The target is a DUF5611 domain-containing protein from a Methanomassiliicoccales archaeon.

Target sequence: MMEYDIKRGHFKNIESDGLKDMLTEFFGGYQEDGDTLIANYGAMIEMRVKVLSKSSLVVETKTDTNVSDDVAMDTIRKFNKFLESATGLNSKQRRDRLSKKAKEGKL

Starting nanobody, numbered sequentially along the chain: QVQLQESGGGLVQPGGSLRLSCAASGSVIKFSDVGWYRQAPGKQREPVAISYVFGPPEYAEPVKGRFTISRDNAQNKVYLQMNSLKPEDTAVYYCWLDLGLTGTESWGQGTQVTVSS

Modelled complex:
């Protein structure tokens, strides 16, 4: 389970039906489980996403690692594009923020 | 949780070569940015070479042209070929992996590389 920052001013992209529309656009649809949205695509057997706050999105994935390299790459590309659309941060920016938090959390 | 194990470190003379290997638990390299960091005594851990899922590898300026990162997704391994080694390359070298999808970062235990005449 990972907590991702939402870039300032980007919560508008996911509020109301925005997150649901993105799941449909990137993964072909979604299911609802309370306040959690569920999708699947390629190697990602299940992705659970929940808005934690105006600045934070929680994502959990279950992955089938027994897939071809092409399926793995396509899945990662879609996941990264979805997260960039939802958070306003690209893969490097998300990684850099998570690395900073991990170092601070060790204290 | 991904476990990483480095091998191939050791003592080598200046101008020599070493090949570092990193084995990952599970079939995860295909989903991951992977790479090598190093830490010399009294210094901060610094990136050496990164192989991204997408795009070309990145190298730290002091190692460009001398070091080559590669990956073997089928065998779930990452390699660092280190040529023309210099005393300033002396450090503990760490395998690093950032698993895609949920972005979980993992580190190996490190392997010592010593370049000494």

The structures and effects described here are computed predictions, plausible but untested by experiment.

## Round 1

The binder takes Y52->Q in CDR2, with W96->A and T102->P in CDR3. Y52 has no steady contact, W96 rests against target R95, and the T102 backbone hydrogen-bonds to target Y4.

This binder is predicted to underperform the baseline, meaning the best design so far, here the starting sequence. The pose shifts. Q52 hydrogen-bonds to target R95, A96 loses that residue, and P102 meets target M2, Y4, V59, T61 and F79. The lost tryptophan packing or backbone bond may outweigh these gains, but the changes cannot be separated.

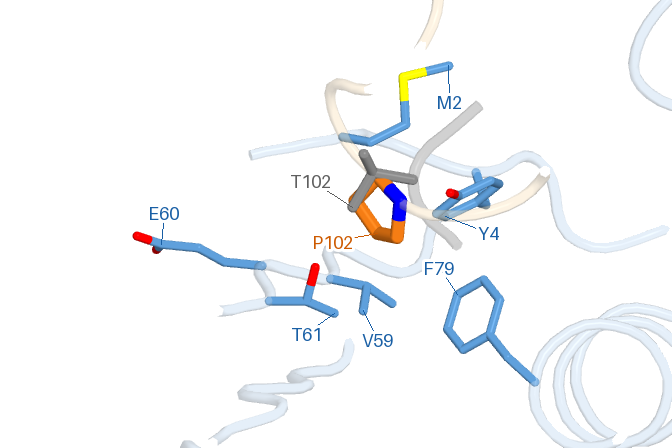
Binder T102->P, old side chain gray and new orange, with target M2, Y4, T61 and F79 in blue. These views use one predicted model apiece and draw its polar contacts as dashes; a bond that most other predictions lack is treated as absent in the text.

## Round 2

Next come F31->Y in CDR1, with T104->G and E105->D in CDR3. F31 nestles among target A43, T63, T65, A72 and I76. T104 grazes target M2, and E105 hydrogen-bonds to target S99.

The way I see it, the trio is a predicted loss for binding. Y31 hydrogen-bonds to the target's D64 backbone but leaves A43 and T63, while G104 and D105 only brush the surface. The pose shifts and binder D33 and D98 lose their salt bridges to target R95, a possible cause.

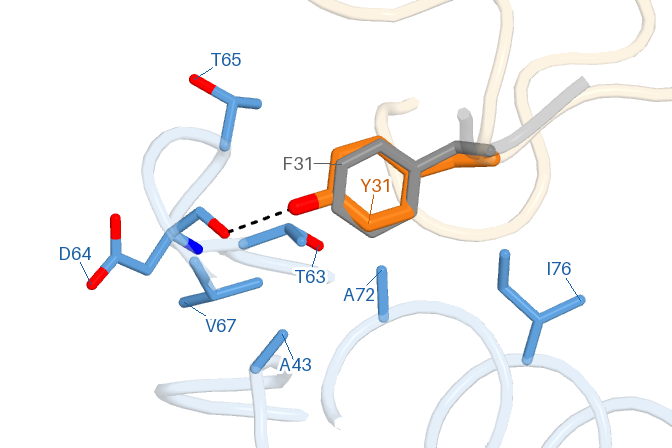
Binder F31->Y with target A43, T63, D64, T65, A72 and I76.

## Round 3

This round combines S27->Y and F31->H in CDR1 with L101->I in CDR3. S27 skims target T65, F31 fills its pocket, and L101 lies against target T63, T75, I76 and F79.

The variant is expected to bind far less tightly than the baseline. It cannot be placed reliably on the target, perhaps because two hydrophobic anchors are disturbed at once.

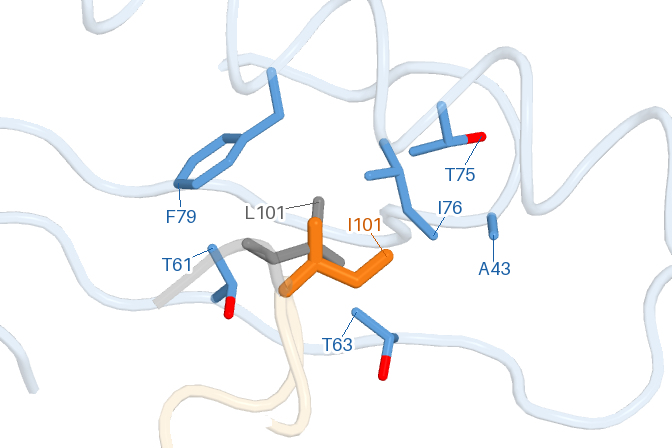
Binder L101->I with target T63, T75, I76 and F79.

## Round 4

The single change is G103->S in CDR3, where glycine lightly touches target M2, Y4 and L98.

The binder with G103->S is predicted to outbind the baseline, and replaces it. Serine contacts target M2 and Y4, hydrogen-bonds to Y4, and bonds through its backbone to target R95. A small hydroxyl-bearing side chain probably suits this spot by adding a polar link with little bulk.

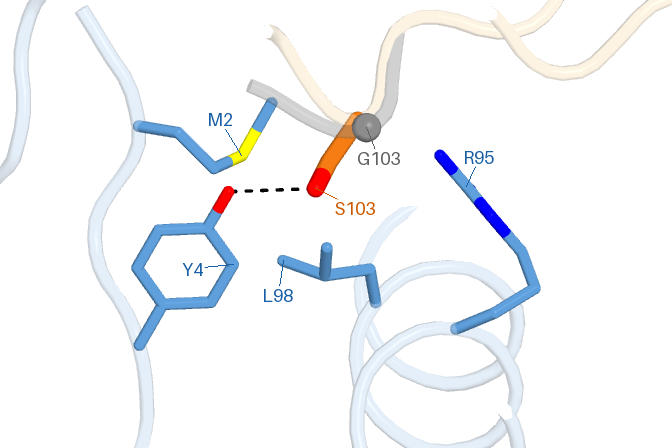
Binder G103->S with target M2, Y4, R95 and L98.

## Round 5

Here F31->I joins D98->E and S103->I. F31 sits by target A72 and I76, D98 in CDR3 forms a salt bridge with target R95, and S103 bonds to target Y4 and R95.

To my eye, the set is a large predicted loss. No trustworthy pose emerges. Removing the aromatic ring or the hydroxyl could each be responsible.

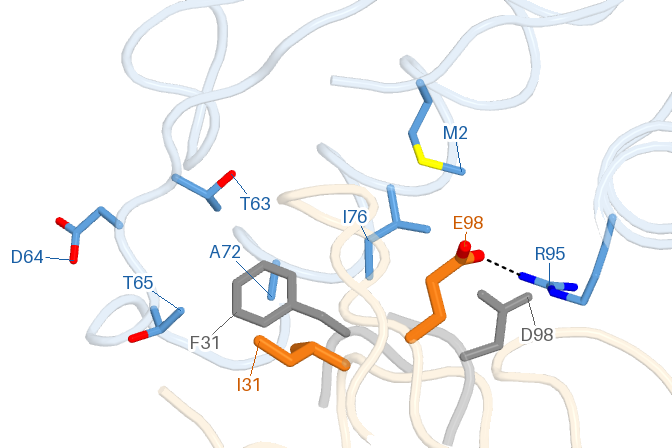
Binder F31->I and D98->E with target T63, T65, A72, I76 and R95.

## Round 6

F31->V is tested alone, replacing the ring that spans target A43, T63, T65, A72 and I76.

This variant is expected to bind much less tightly than the baseline, and its placement is uncertain. Valine is hydrophobic but probably too short to fill the pocket.

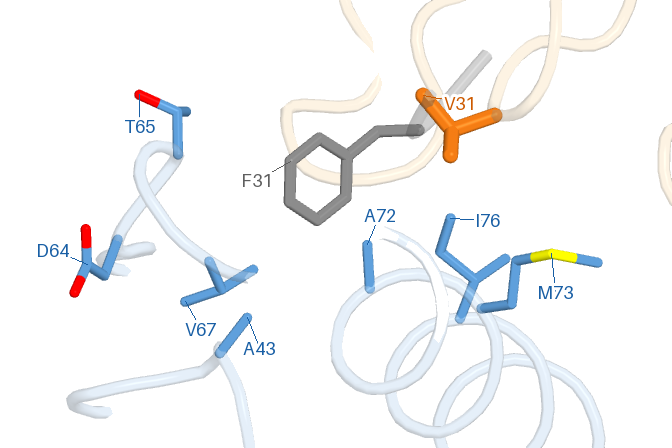
Binder F31->V with target A43, T65, A72 and I76.

## Round 7

G100->A adds a methyl group at a CDR3 position with no steady target contact.

The binder with G100->A is predicted to outbind the baseline by a wide margin, and is carried forward. A100 touches target I76, and the neighboring binder L101 now reaches target M44. The methyl likely extends the hydrophobic patch, and may also steady the loop, since alanine is less flexible than glycine.

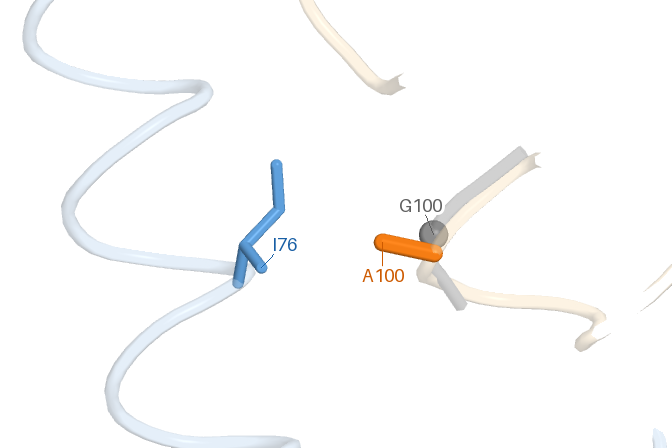
Binder G100->A with target I76.

## Round 8

E105->G removes a glutamate that, in this baseline, lies against target R95 and forms a salt bridge with it.

As I read it, E105->G is a large predicted loss. G105 makes no steady contact, binder D98 also loses its bridge to target R95, and binder L101 leaves target M44. Losing the charge pair while loosening CDR3 could explain the damage.

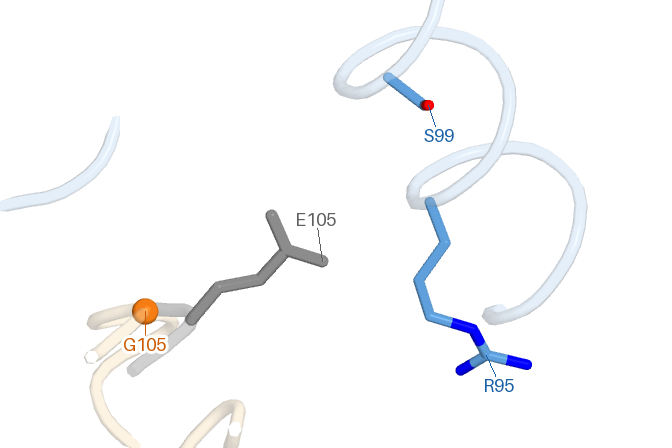
Binder E105->G with target R95 and S99.

## Round 9

L101->I now appears alone. The leucine contacts target M44, T63, T75, I76 and F79, and its backbone hydrogen-bonds to target T61.

The variant is expected to bind far less tightly than the baseline. I101 touches target T61, I76 and F79 but loses M44, T63, T75 and the backbone bond. The two residues are isomers, so shape is the likely issue: isoleucine branches closer to the backbone.

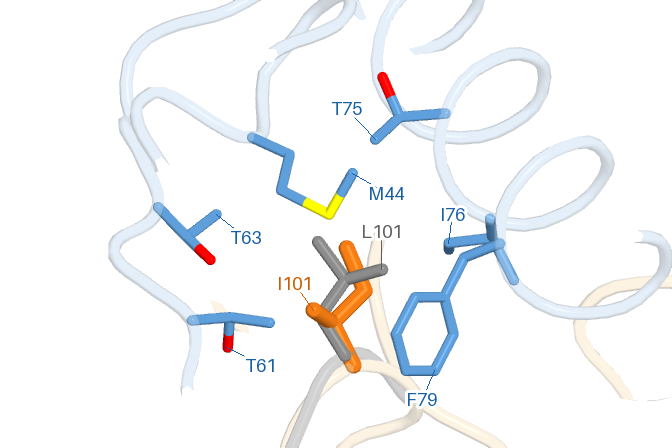
Binder L101->I with target M44, T61, T63, T75, I76 and F79.

## Round 10

F31->D puts an acid in place of the ring held by target A43, T63, T65, A72 and I76.

The binder with F31->D is predicted to fall far below the baseline, with no dependable pose. A short, charged side chain presumably underfills this largely nonpolar pocket and is costly to bury.

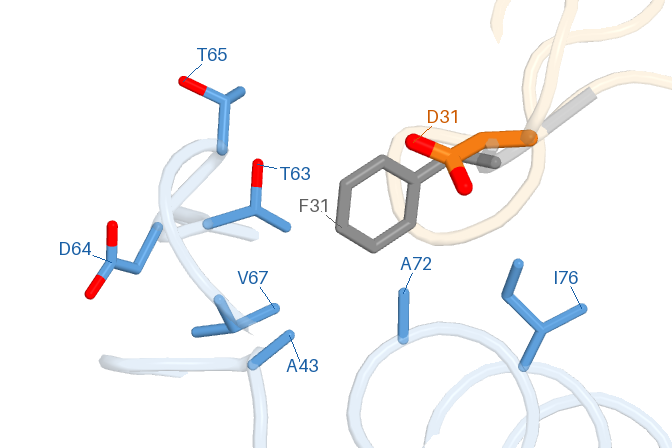
Binder F31->D with target A43, T63, T65, A72 and I76.

## Round 11

L101->S replaces the leucine lodged among target M44, T63, T75, I76 and F79.

I read this as a large predicted loss for binding. The binder's position becomes uncertain, probably because serine is too small and polar to occupy the hydrophobic hollow.

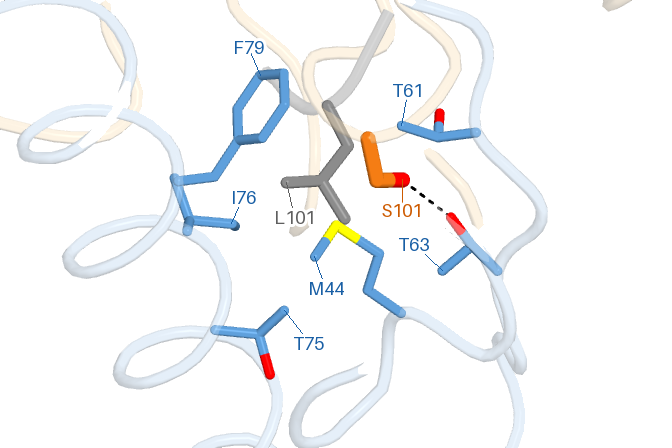
Binder L101->S with target M44, T63, T75, I76 and F79.

## Round 12

The changes are F31->Y, F54->L and S103->R. F31 occupies its usual pocket, F54 in CDR2 covers the target helix at M73, I76 and R77, and S103 bonds to target Y4 and R95.

This variant is expected to bind much less tightly than the baseline. Y31 again bonds to the target's D64 backbone, but loses T65 and I76. L54 loses target M73. R103 gives up serine's hydrogen bonds and brings a positive charge near target R95. Repulsion is a plausible contributor, though no change is isolated.

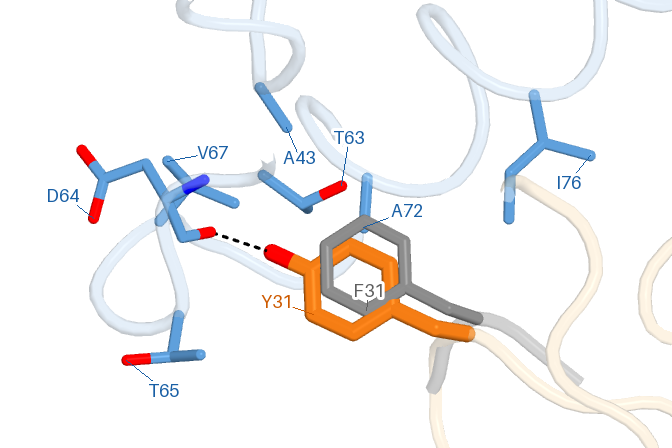
Binder F31->Y with target A43, T63, D64, T65, A72 and I76.

## Round 13

D98->N neutralizes an aspartate that forms a salt bridge with target R95.

The binder with D98->N is predicted to roughly match the baseline, which stays in place. N98 only grazes target R95. This bridge therefore seems dispensable, perhaps because water competes for it.

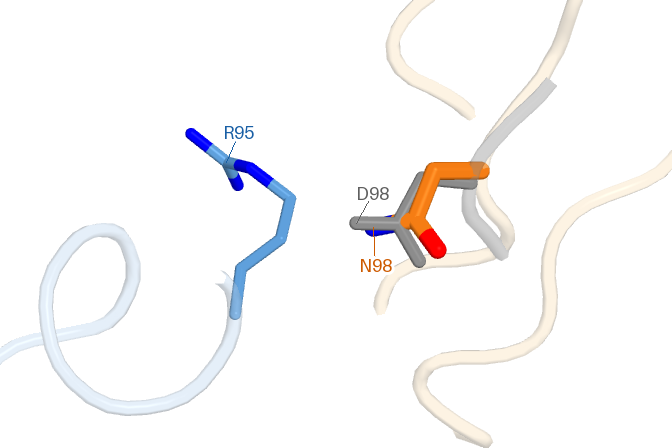
Binder D98->N with target R95.

## Round 14

F54->L returns with D98->W and T104->R. F54 covers target M73, I76 and R77, D98 pairs with target R95, and T104 brushes target M2 and R95.

The way I see it, the trio is a predicted gain, and it becomes the baseline. L54 keeps the helix contacts, and W98 lies against target R95 and L98. R104 touches target M2 and hydrogen-bonds to the M1 backbone. Binder F31 also gains target V67, and binder V53 gains target M73. Tryptophan's broad face may serve better than a charge, but the credit belongs to the set.

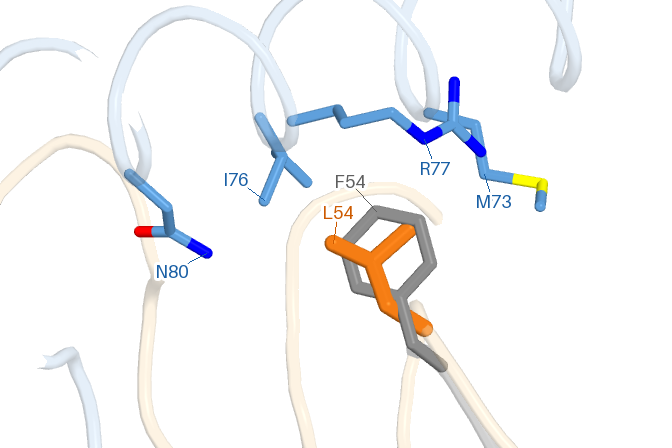
Binder F54->L with target M73, I76, R77 and N80.

## Round 15

S103->I is tested alone. The serine touches target M2 and Y4 and hydrogen-bonds to Y4.

The variant is expected to bind far less tightly than the baseline. I103 keeps both neighbors and adds target L98, but the hydrogen bond disappears, and binder R104 loses target M1 and M2. The extra bulk probably displaces this part of the loop.

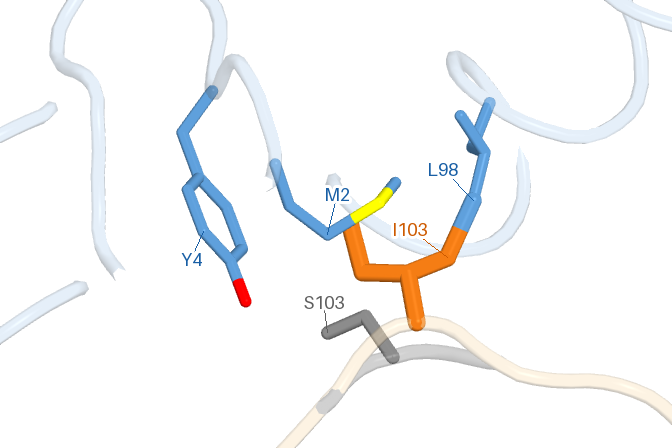
Binder S103->I with target M2, Y4 and L98.

## Round 16

This round combines D33->E, V53->P and L101->N. D33 in CDR1 forms a salt bridge with target R95, and V53 in CDR2 touches target M73 and I76. L101 contacts target M44, T75, I76 and F79.

This binder is predicted to underperform the baseline badly, and cannot be positioned with confidence. A polar residue in the leucine's hollow or a proline distorting CDR2 might be the cause.

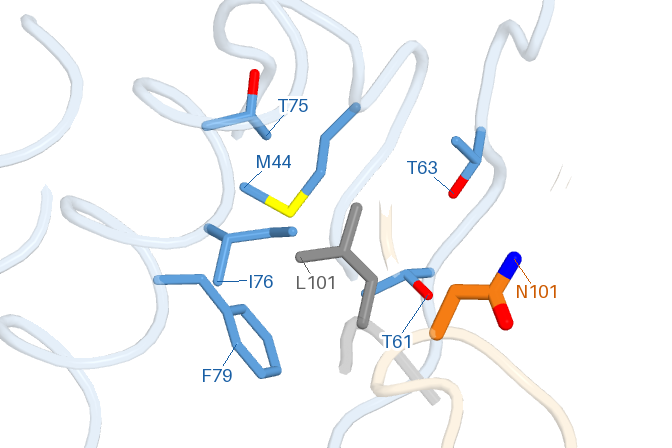
Binder L101->N, laid onto the earlier design's pose, with target M44, T75, I76 and F79.

## Round 17

L101->N is made by itself. The leucine touches target M44, T75, I76 and F79, with a backbone bond to target T61.

To my eye, this is a large predicted loss. N101 keeps the backbone bond, stays by target I76 and F79, and hydrogen-bonds to target T63, but loses M44 and T75. Binder L54 also leaves target I76. The new bond apparently cannot repay the lost hydrophobic packing.

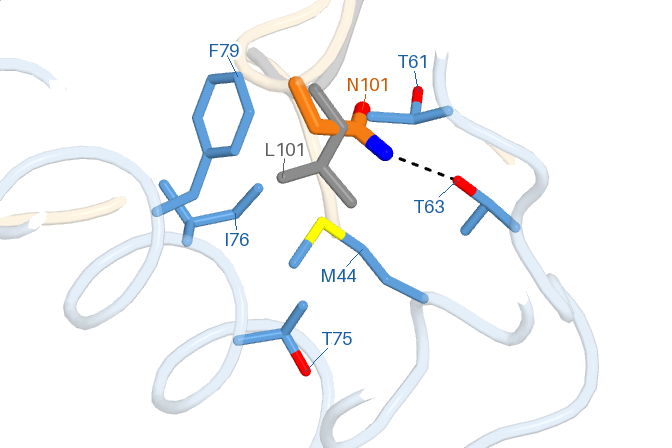
Binder L101->N with target M44, T61, T63, T75, I76 and F79.

## What the predictions favor

The best design comes from round 14 and carries F54->L, D98->W, G100->A, S103 in place of glycine, and T104->R. It is predicted to bind far better than the start, with a confidently modelled interface.

Final sequence: QVQLQESGGGLVQPGGSLRLSCAASGSVIKFSDVGWYRQAPGKQREPVAISYVLGPPEYAEPVKGRFTISRDNAQNKVYLQMNSLKPEDTAVYYCWLWLALTSRESWGQGTQVTVSS

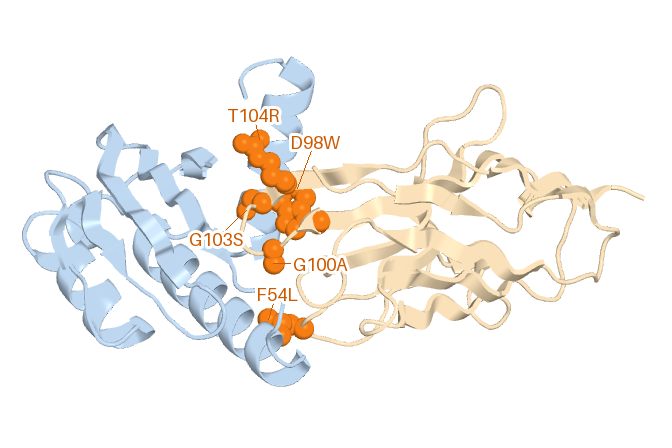
The final complex, target pale blue and binder pale orange, with side chains that differ from the start as orange spheres.

The predictions favor two hydrophobic anchors flanking target I76: phenylalanine at binder position 31 and leucine at 101. Alanine at 100 adds to this patch, while binder V53 and L54 cover the same helix. At 103, a small serine that hydrogen-bonds to target Y4 does best.

Target R95 is met by the binder's acidic D33 and aromatic W96 and W98, and position 98 need not be charged. Binder R104 reaches the target's N-terminus, though its benefit is seen only in combination. E105 is worth keeping, even without a steady contact in the final model.

The predictions disfavor small or polar replacements for either anchor, isoleucine at 101, bulk at 103 and glycine at 105.